Client: The target is a GNAT family N-acetyltransferase from Rhodobacterales.

Target sequence: MVAECAMQAGRSPSIGVESPLDPEGRALIADSQAALLEVAAEEEIFSLGPEELAAPNAVFFVARMDGQPAGCVALVDMGRYGEVKRLFVRPAWRGRGIAEALMTAGESLALEIGLTEMRLESSTALAAAARLYRRMGYAECPAFGGYPVLPDSLFMARRLAGPV

Starting binder: MDFDDLIALLYDLKLSPEDRLEAAKAFMKFYRRFRRSPGGSDEERRRRFYEIEDEFLEILERFRERQRQ

This is the structural model for those sequences.
């Protein structure tokens, strides 16, 4: 029963670095793209494909629940900031804190490699994602990275904690 | 070899999840160091790459040896 599974407390995702080019990575990225296409036109989607996420400046995280790939996110090192790309949790695994755990993994890596700021490009149409980002301390910021400004564009940034 | 080859090698090794994260951290630090110093002649850039390549391959070898034990 779905309710019984949701009541099993204490289960945390296992989050690790995996190749976006592996079959499971490609499948997560494809599912993420399909979900975005339900709420935006293709030309309004600026997410990266598997080959782009395999670039040297990107690290791809996969969250697993009982060995099952449940979600993903990428940290892309843009020099002056880290960019969150491809944050996605499969519908069956939503509501369990997996997206926040993925974001935390990306932010921890960013801090480790010396980044002090995170940025993301999103959409006001993605209300659940926007709520998550605000809970994690992200705030709206001006457009960056050459992204166009569309009616639904949402740009957000967070200062990462560092020595004062 | 180039940085694309080095990150592909990281993924091709059957490292433990913990070691793969640590290797990815090391790689990103090296790549970030390389990009923060974009100046110099082609020879200087090539020399900096070989230094990084040597350091990273030594790190990967330590992880492989740890898995053997």
């Amino acid at each position: 029963m779905v309710a019984e599974c949701a009541m099993q407390a204490g289960r945390s995702p296992s989050i690790g670095v995996e190749s976006p080019l592996d079959p499971e990575g490609r499948a997560l990225i494809a599912d993420s793209q399909a979900a975005l296409l339900e709420v935006a036109a293709e030309e309004e989607i600026f997410s990266l494909g598997p080959e782009e996420l395999a670039a040297p400046n990107a690290v791809f995280f996969v969250a697993r629940m009982d060995g099952q790939p449940a979600g993903c996110v990428a940290l892309v090192d843009m020099g002056r900031y880290g960019e969150v790309k491809r944050l996605f949790v499969r519908p069956a695994w939503r509501g369990r804190g997996i997206a926040e755990a993925l974001m935390t993994a990306g932010e921890s890596l960013a801090l480790e490699i010396g980044l002090t700021e995170m940025r993301l490009e999103s959409s006001t149409a993605l209300a659940a994602a926007a709520r998550l980002y605000r809970r994690m301390g992200y705030a709206e910021c001006p457009a960056f990275g050459g992204y166009p400004v569309l009616p639904d564009s949402l740009f957000m940034a967070r200062r990462l904690a560092g020595p004062v | 070899m180039d940085f694309d080859d080095l990150i592909a090698l990281l993924y091709d090794l059957k490292l433990s999840p913990e070691d793969r994260l640590e290797a990815a951290k090391a790689f990103m630090k090296f790549y970030r160091r390389f990009r923060r110093s974009p100046g110099g002649s082609d020879e200087e850039r090539r020399r900096r790459f070989y230094e990084i390549e040597d350091e990273f391959l030594e790190i990967l070898e330590r992880f492989r040896e740890r898995q053997r034990q």

Consultant: Every structure and effect on binding discussed here comes from computation, not from experiment.

Client: What does K29E+R35L do to the binder?

Consultant: Predicted affinity falls sharply. In the binder's second helix, Lys29 forms a salt bridge with target Glu112, and Arg35 forms one with target Asp77 while hydrogen-bonding to its backbone. Glu29 only touches target Ile113, and Leu35 has no lasting contact. Binder Lys25 takes over the bridge to Glu112, but removing positive charge opposite acidic residues probably costs more. The starting design remains the baseline.

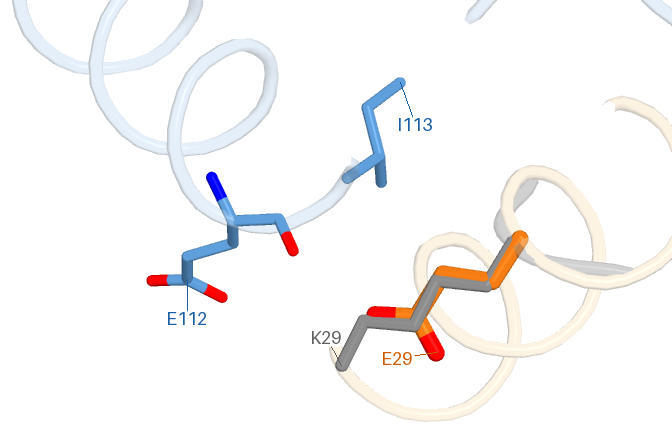
K29E near target Glu112 and Ile113, with the old side chain gray, the new one orange and target residues blue. Here and below, any dashes link polar atoms that lie close in one sampled model; the text counts only contacts that most of the models share.

Client: And R32L+R35L?

Consultant: This is a far poorer predicted binder, with no reliable placement on the target. In the baseline, binder Arg32 pairs with target Asp77, hydrogen-bonds to the backbone of Gly79 and Ile113, and lies against Ile113 and Leu115. Leucine offers only hydrocarbon, so replacing both arginines presumably removes a polar anchor.

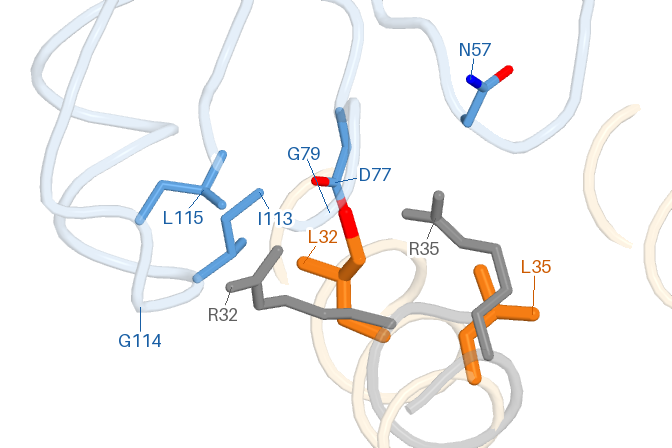
R32L+R35L around target Asp77, Gly79, Ile113 and Leu115.

Client: How about P17Q+Y31H?

Consultant: It outperforms the baseline in silico. In helix 2, Pro17 has no stable contact, whereas Gln17 hydrogen-bonds to target Ser14 and meets Gly16. His31 keeps the tyrosine's contacts with target Pro56 and Asn57 and adds a hydrogen bond to the Pro56 backbone. Either new bond could help, and both replacements enter the baseline.

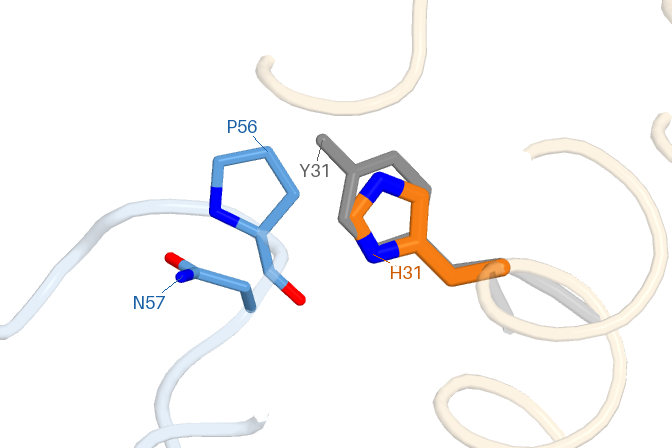
Y31H beside target Pro56 and Asn57.

Client: What happens with K29R+R32Y?

Consultant: The variant underperforms badly in silico. Arg29 preserves the salt bridge to target Glu112, though not the contact with Ile113. Tyr32 merely grazes the site that held the arginine, losing its salt bridge and backbone hydrogen bonds, and binder His31 loses its bond to target Pro56. I suspect mainly position 32, where a neutral ring cannot reproduce arginine's charge and hydrogen bonding.

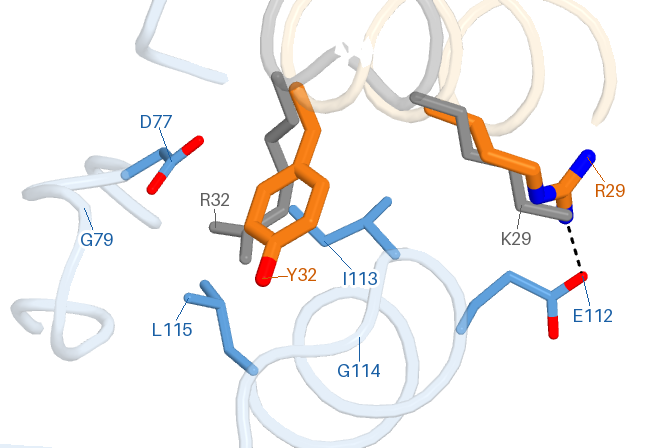
K29R+R32Y near target Asp77, Gly79, Glu112 and Ile113.

Client: What about R20Q+D54R?

Consultant: That is a better predicted binder, and it becomes the baseline. Gln20, in helix 2, touches target Val17 as the arginine does, while position 54, in helix 3, has no persistent target contact before or after. The gains appear elsewhere: binder Tyr11 reaches target Val17 and hydrogen-bonds to the Phe60 backbone, and binder Lys14 forms a salt bridge with target Asp22. The binder may settle differently, but the contacts don't show which replacement is responsible.

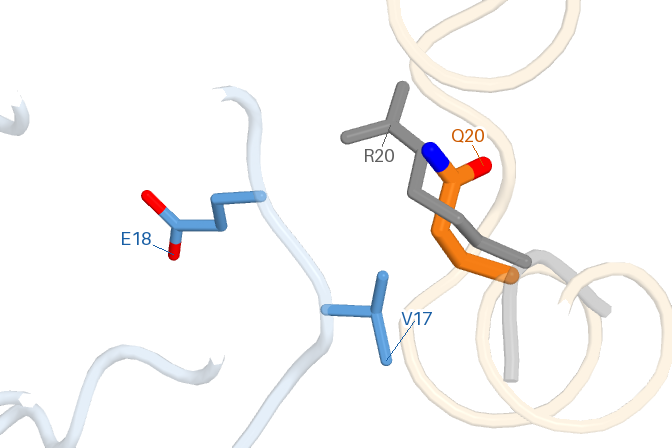
R20Q beside target Val17 and Glu18.

Client: How does D4Y+K25I fare?

Consultant: Predicted affinity holds about level, so the baseline stays. Tyr4, in helix 1, adds target Ala55 to the aspartate's contact with Pro56. Ile25 rests against target Leu109 and Glu112, like the lysine. Binder Gln17 gains a hydrogen bond to the backbone of target Ile15, while binder Lys29 loses its bridge to Glu112. These may offset each other, or that bridge may be dispensable.

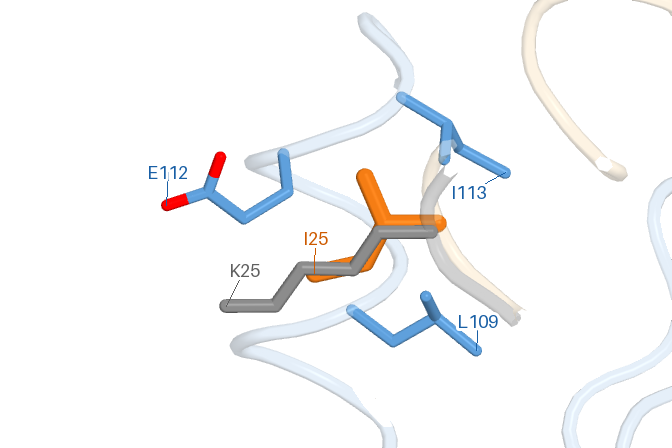
K25I near target Leu109, Glu112 and Ile113.

Client: And Q20E+K29E?

Consultant: Predicted affinity falls steeply, and no dependable bound arrangement emerges. In the baseline, Gln20 touches target Val17 and Lys29 pairs with target Glu112. Both replacements bring negative charge toward an acidic surface. Repulsion from Glu112 would fit both variants containing Glu29, though neither isolates it.

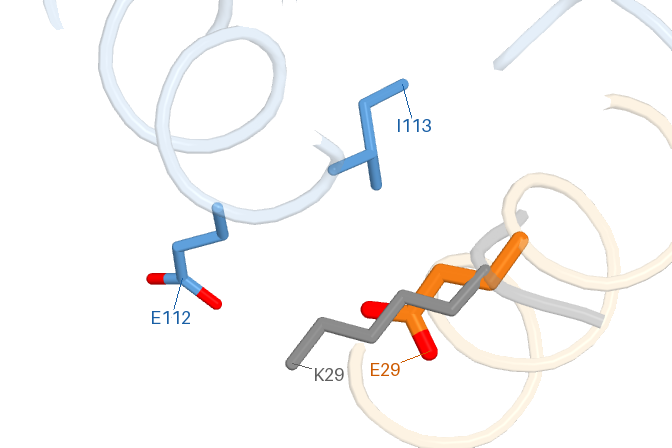
K29E opposite target Glu112 and Ile113.

Client: What does I7M+K25I give?

Consultant: It is about as good a predicted binder as the baseline. Met7, in helix 1, keeps the isoleucine's contact with target Pro56 and extends to Val59. Ile25 again retains target Leu109 and Glu112, with the same bond gained by binder Gln17 and bridge lost by Lys29. The extra nonpolar contact brings no evident net benefit.

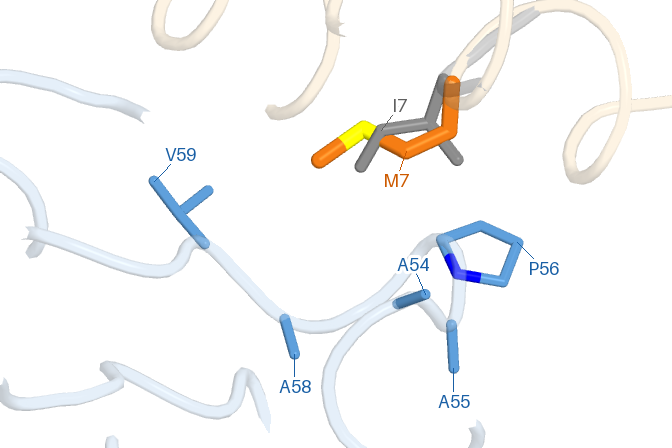
I7M near target Pro56 and Val59.

Client: How about D4Y+F34Y?

Consultant: In silico, it roughly ties with the baseline. Tyr4 again covers target Ala55 as well as Pro56. Position 34, in helix 2, makes no sustained target contact as either phenylalanine or tyrosine, so the added hydroxyl apparently has little to offer.

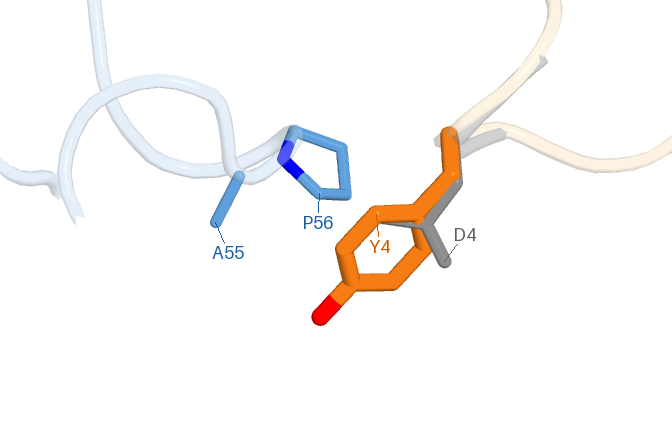
D4Y beside target Ala55 and Pro56.

Client: And combining D4Y+I7M?

Consultant: Predicted affinity is essentially unchanged, and neither replacement is kept. Tyr4 adds target Ala55, but Met7 trades Pro56 for Val59, and binder Tyr11 loses target Val17. The larger side chains seem to redistribute contact along helix 1 without improving the fit.

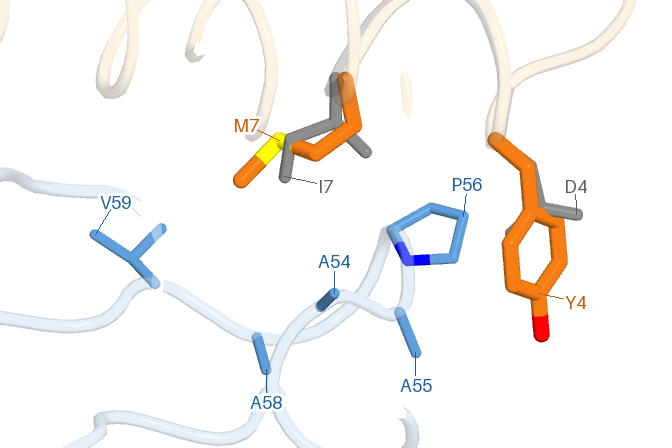
D4Y+I7M around target Ala55, Pro56 and Val59.

Client: What comes of K14Q+Q20Y?

Consultant: A poorer predicted binder. Neutral Gln14, in the loop after helix 1, gives up the lysine's salt bridge to target Asp22. Tyr20 still touches target Val17, but binder Tyr11 loses Val17, Glu18 and its hydrogen bond to Phe60. New contacts, from Tyr11 to target Ala54 and from binder Gln17 to Glu18, apparently don't compensate. The lost charge or the bulkier ring could be responsible.

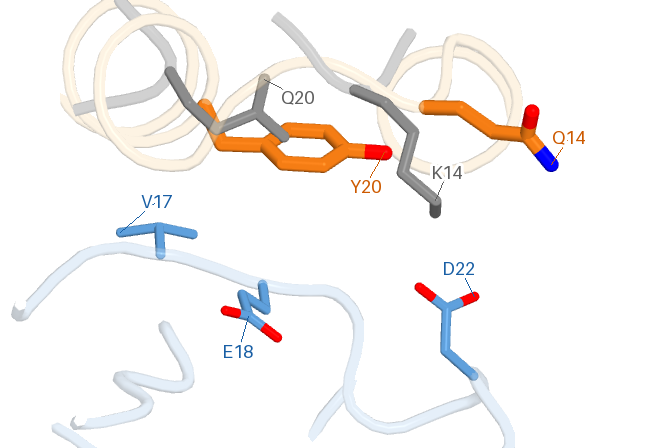
K14Q+Q20Y near target Val17, Glu18 and Asp22.

Client: What about F3M+H31I?

Consultant: It underperforms by a wide margin in silico. Met3, in helix 1, touches target Pro56 as the phenylalanine does. Ile31 also touches Pro56, but loses Asn57 and cannot make histidine's hydrogen bond. Binder Asp4 loses target Pro56, and binder Tyr11 loses target Val17 and its Phe60 bond, suggesting that the disturbance spreads along helix 1.

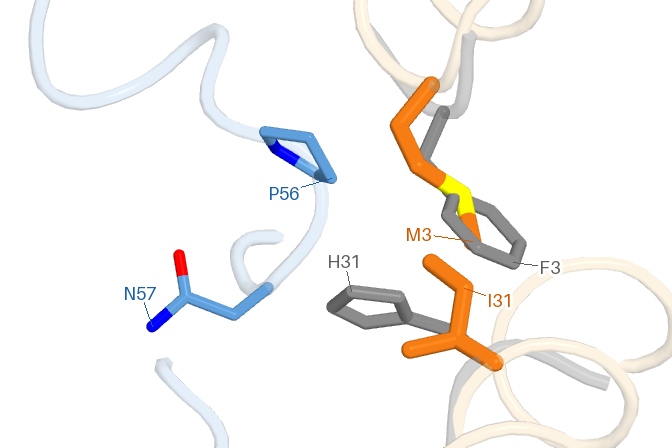
F3M+H31I around target Pro56 and Asn57.

Client: And F27G+R32K?

Consultant: Predicted affinity falls a long way, and the complex has no trustworthy geometry. Glycine removes the ring that lies against target Pro56 and may weaken helix 2. Lys32 keeps the positive charge, but lacks the branched tip with which arginine engages target Asp77 and the nearby backbone together. Either loss could matter, so lysine alone remains untested.

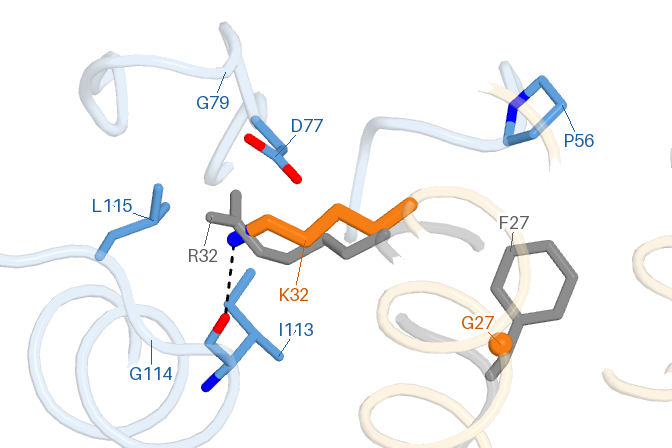
F27G+R32K near target Pro56, Asp77, Gly79 and Ile113.

Client: How does I7A+H31L compare?

Consultant: It is a poorer predicted binder than the baseline. Little Ala7 only brushes target Ala54 and Pro56, where isoleucine sits firmly against Pro56. Leu31 keeps target Pro56 and Asn57 but not the hydrogen bond, and binder Tyr11 loses target Pro20 and its Phe60 bond. Reduced packing and lost hydrogen bonds plausibly both contribute.

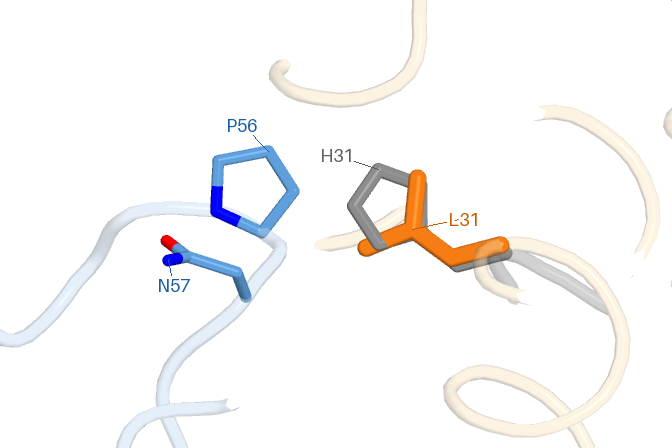
H31L beside target Pro56 and Asn57.

Client: What does F27K+H31F do?

Consultant: Predicted affinity falls heavily. Lys27 still touches target Pro56 and adds a hydrogen bond to the Ala58 backbone, while Phe31 keeps Pro56 and Asn57 without histidine's bond. Binder Asp4 and Tyr11 also lose contacts. A ring alone at 31 may be insufficient, and a flexible, charged chain at 27 may cover proline less well than phenylalanine.

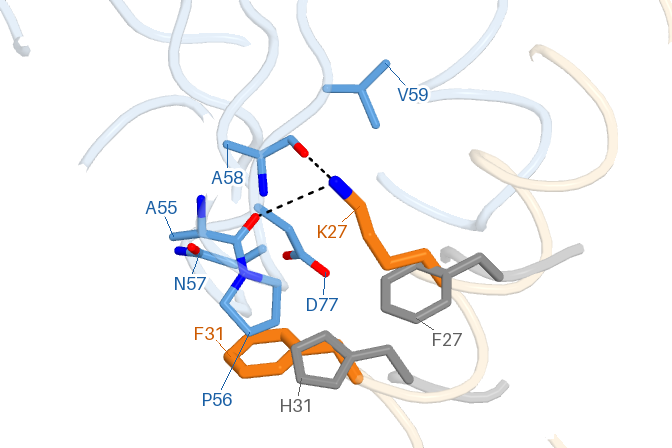
F27K+H31F around target Pro56, Asn57 and Ala58.

Client: And K25E+R32L?

Consultant: The variant underperforms severely in silico, with no convincing docked position. Glu25 puts negative charge where lysine lies against target Leu109 and Glu112, inviting repulsion. Leu32 cannot supply arginine's salt bridge to target Asp77 or its backbone hydrogen bonds, a likely weakness shared with the other leucine variant at this position.

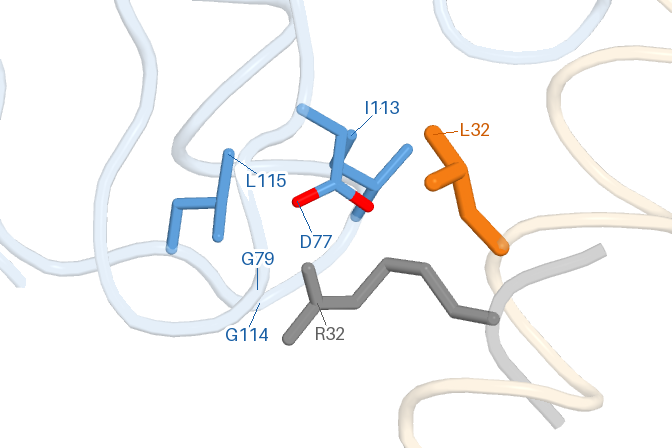
R32L near target Asp77, Gly79, Ile113 and Leu115.

Client: Which design comes out best overall?

Consultant: The baseline carrying P17Q+Y31H and R20Q+D54R. It is a far better predicted binder than the starting design, with a confidently modelled interface.

Final binder: MDFDDLIALLYDLKLSQEDQLEAAKAFMKFHRRFRRSPGGSDEERRRRFYEIEREFLEILERFRERQRQ

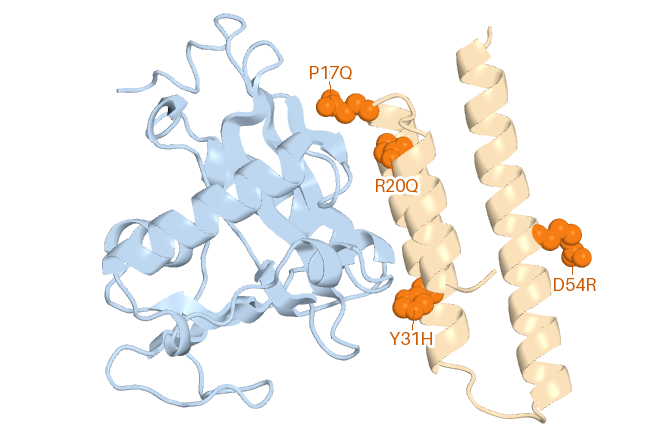
The final complex, with the target pale blue, the binder pale orange and side chains that differ from the start as orange spheres.

Client: What does this target want from a binder?

Consultant: Replacements come in pairs, so individual roles are inferences. The predictions favor positive charge facing the target's acidic residues: binder Arg32 and Arg35 at Asp77, Lys14 at Asp22, and Lys29 near Glu112. Arg32 looks especially valuable because it also bonds to the target backbone.

Around target Pro56, they favor nonpolar cover from binder Phe3, Ile7 and Phe27, plus the hydrogen-bonding ring of His31. Binder Ala24 and Met28 add nonpolar contact at target Val59. Along the target's Ser14 to Pro20 stretch, they favor glutamine at binder positions 17 and 20, with Tyr11 placed to bond to the backbone of target Phe60.

Binder positions 4, 7, 25 and 34 tolerate Tyr, Met, Ile and Tyr respectively, without predicted gain. The predictions argue against glutamate at 20, 25 or 29, purely hydrophobic side chains at 31 or 35, shrinking 7 or 27, and giving up arginine at 32.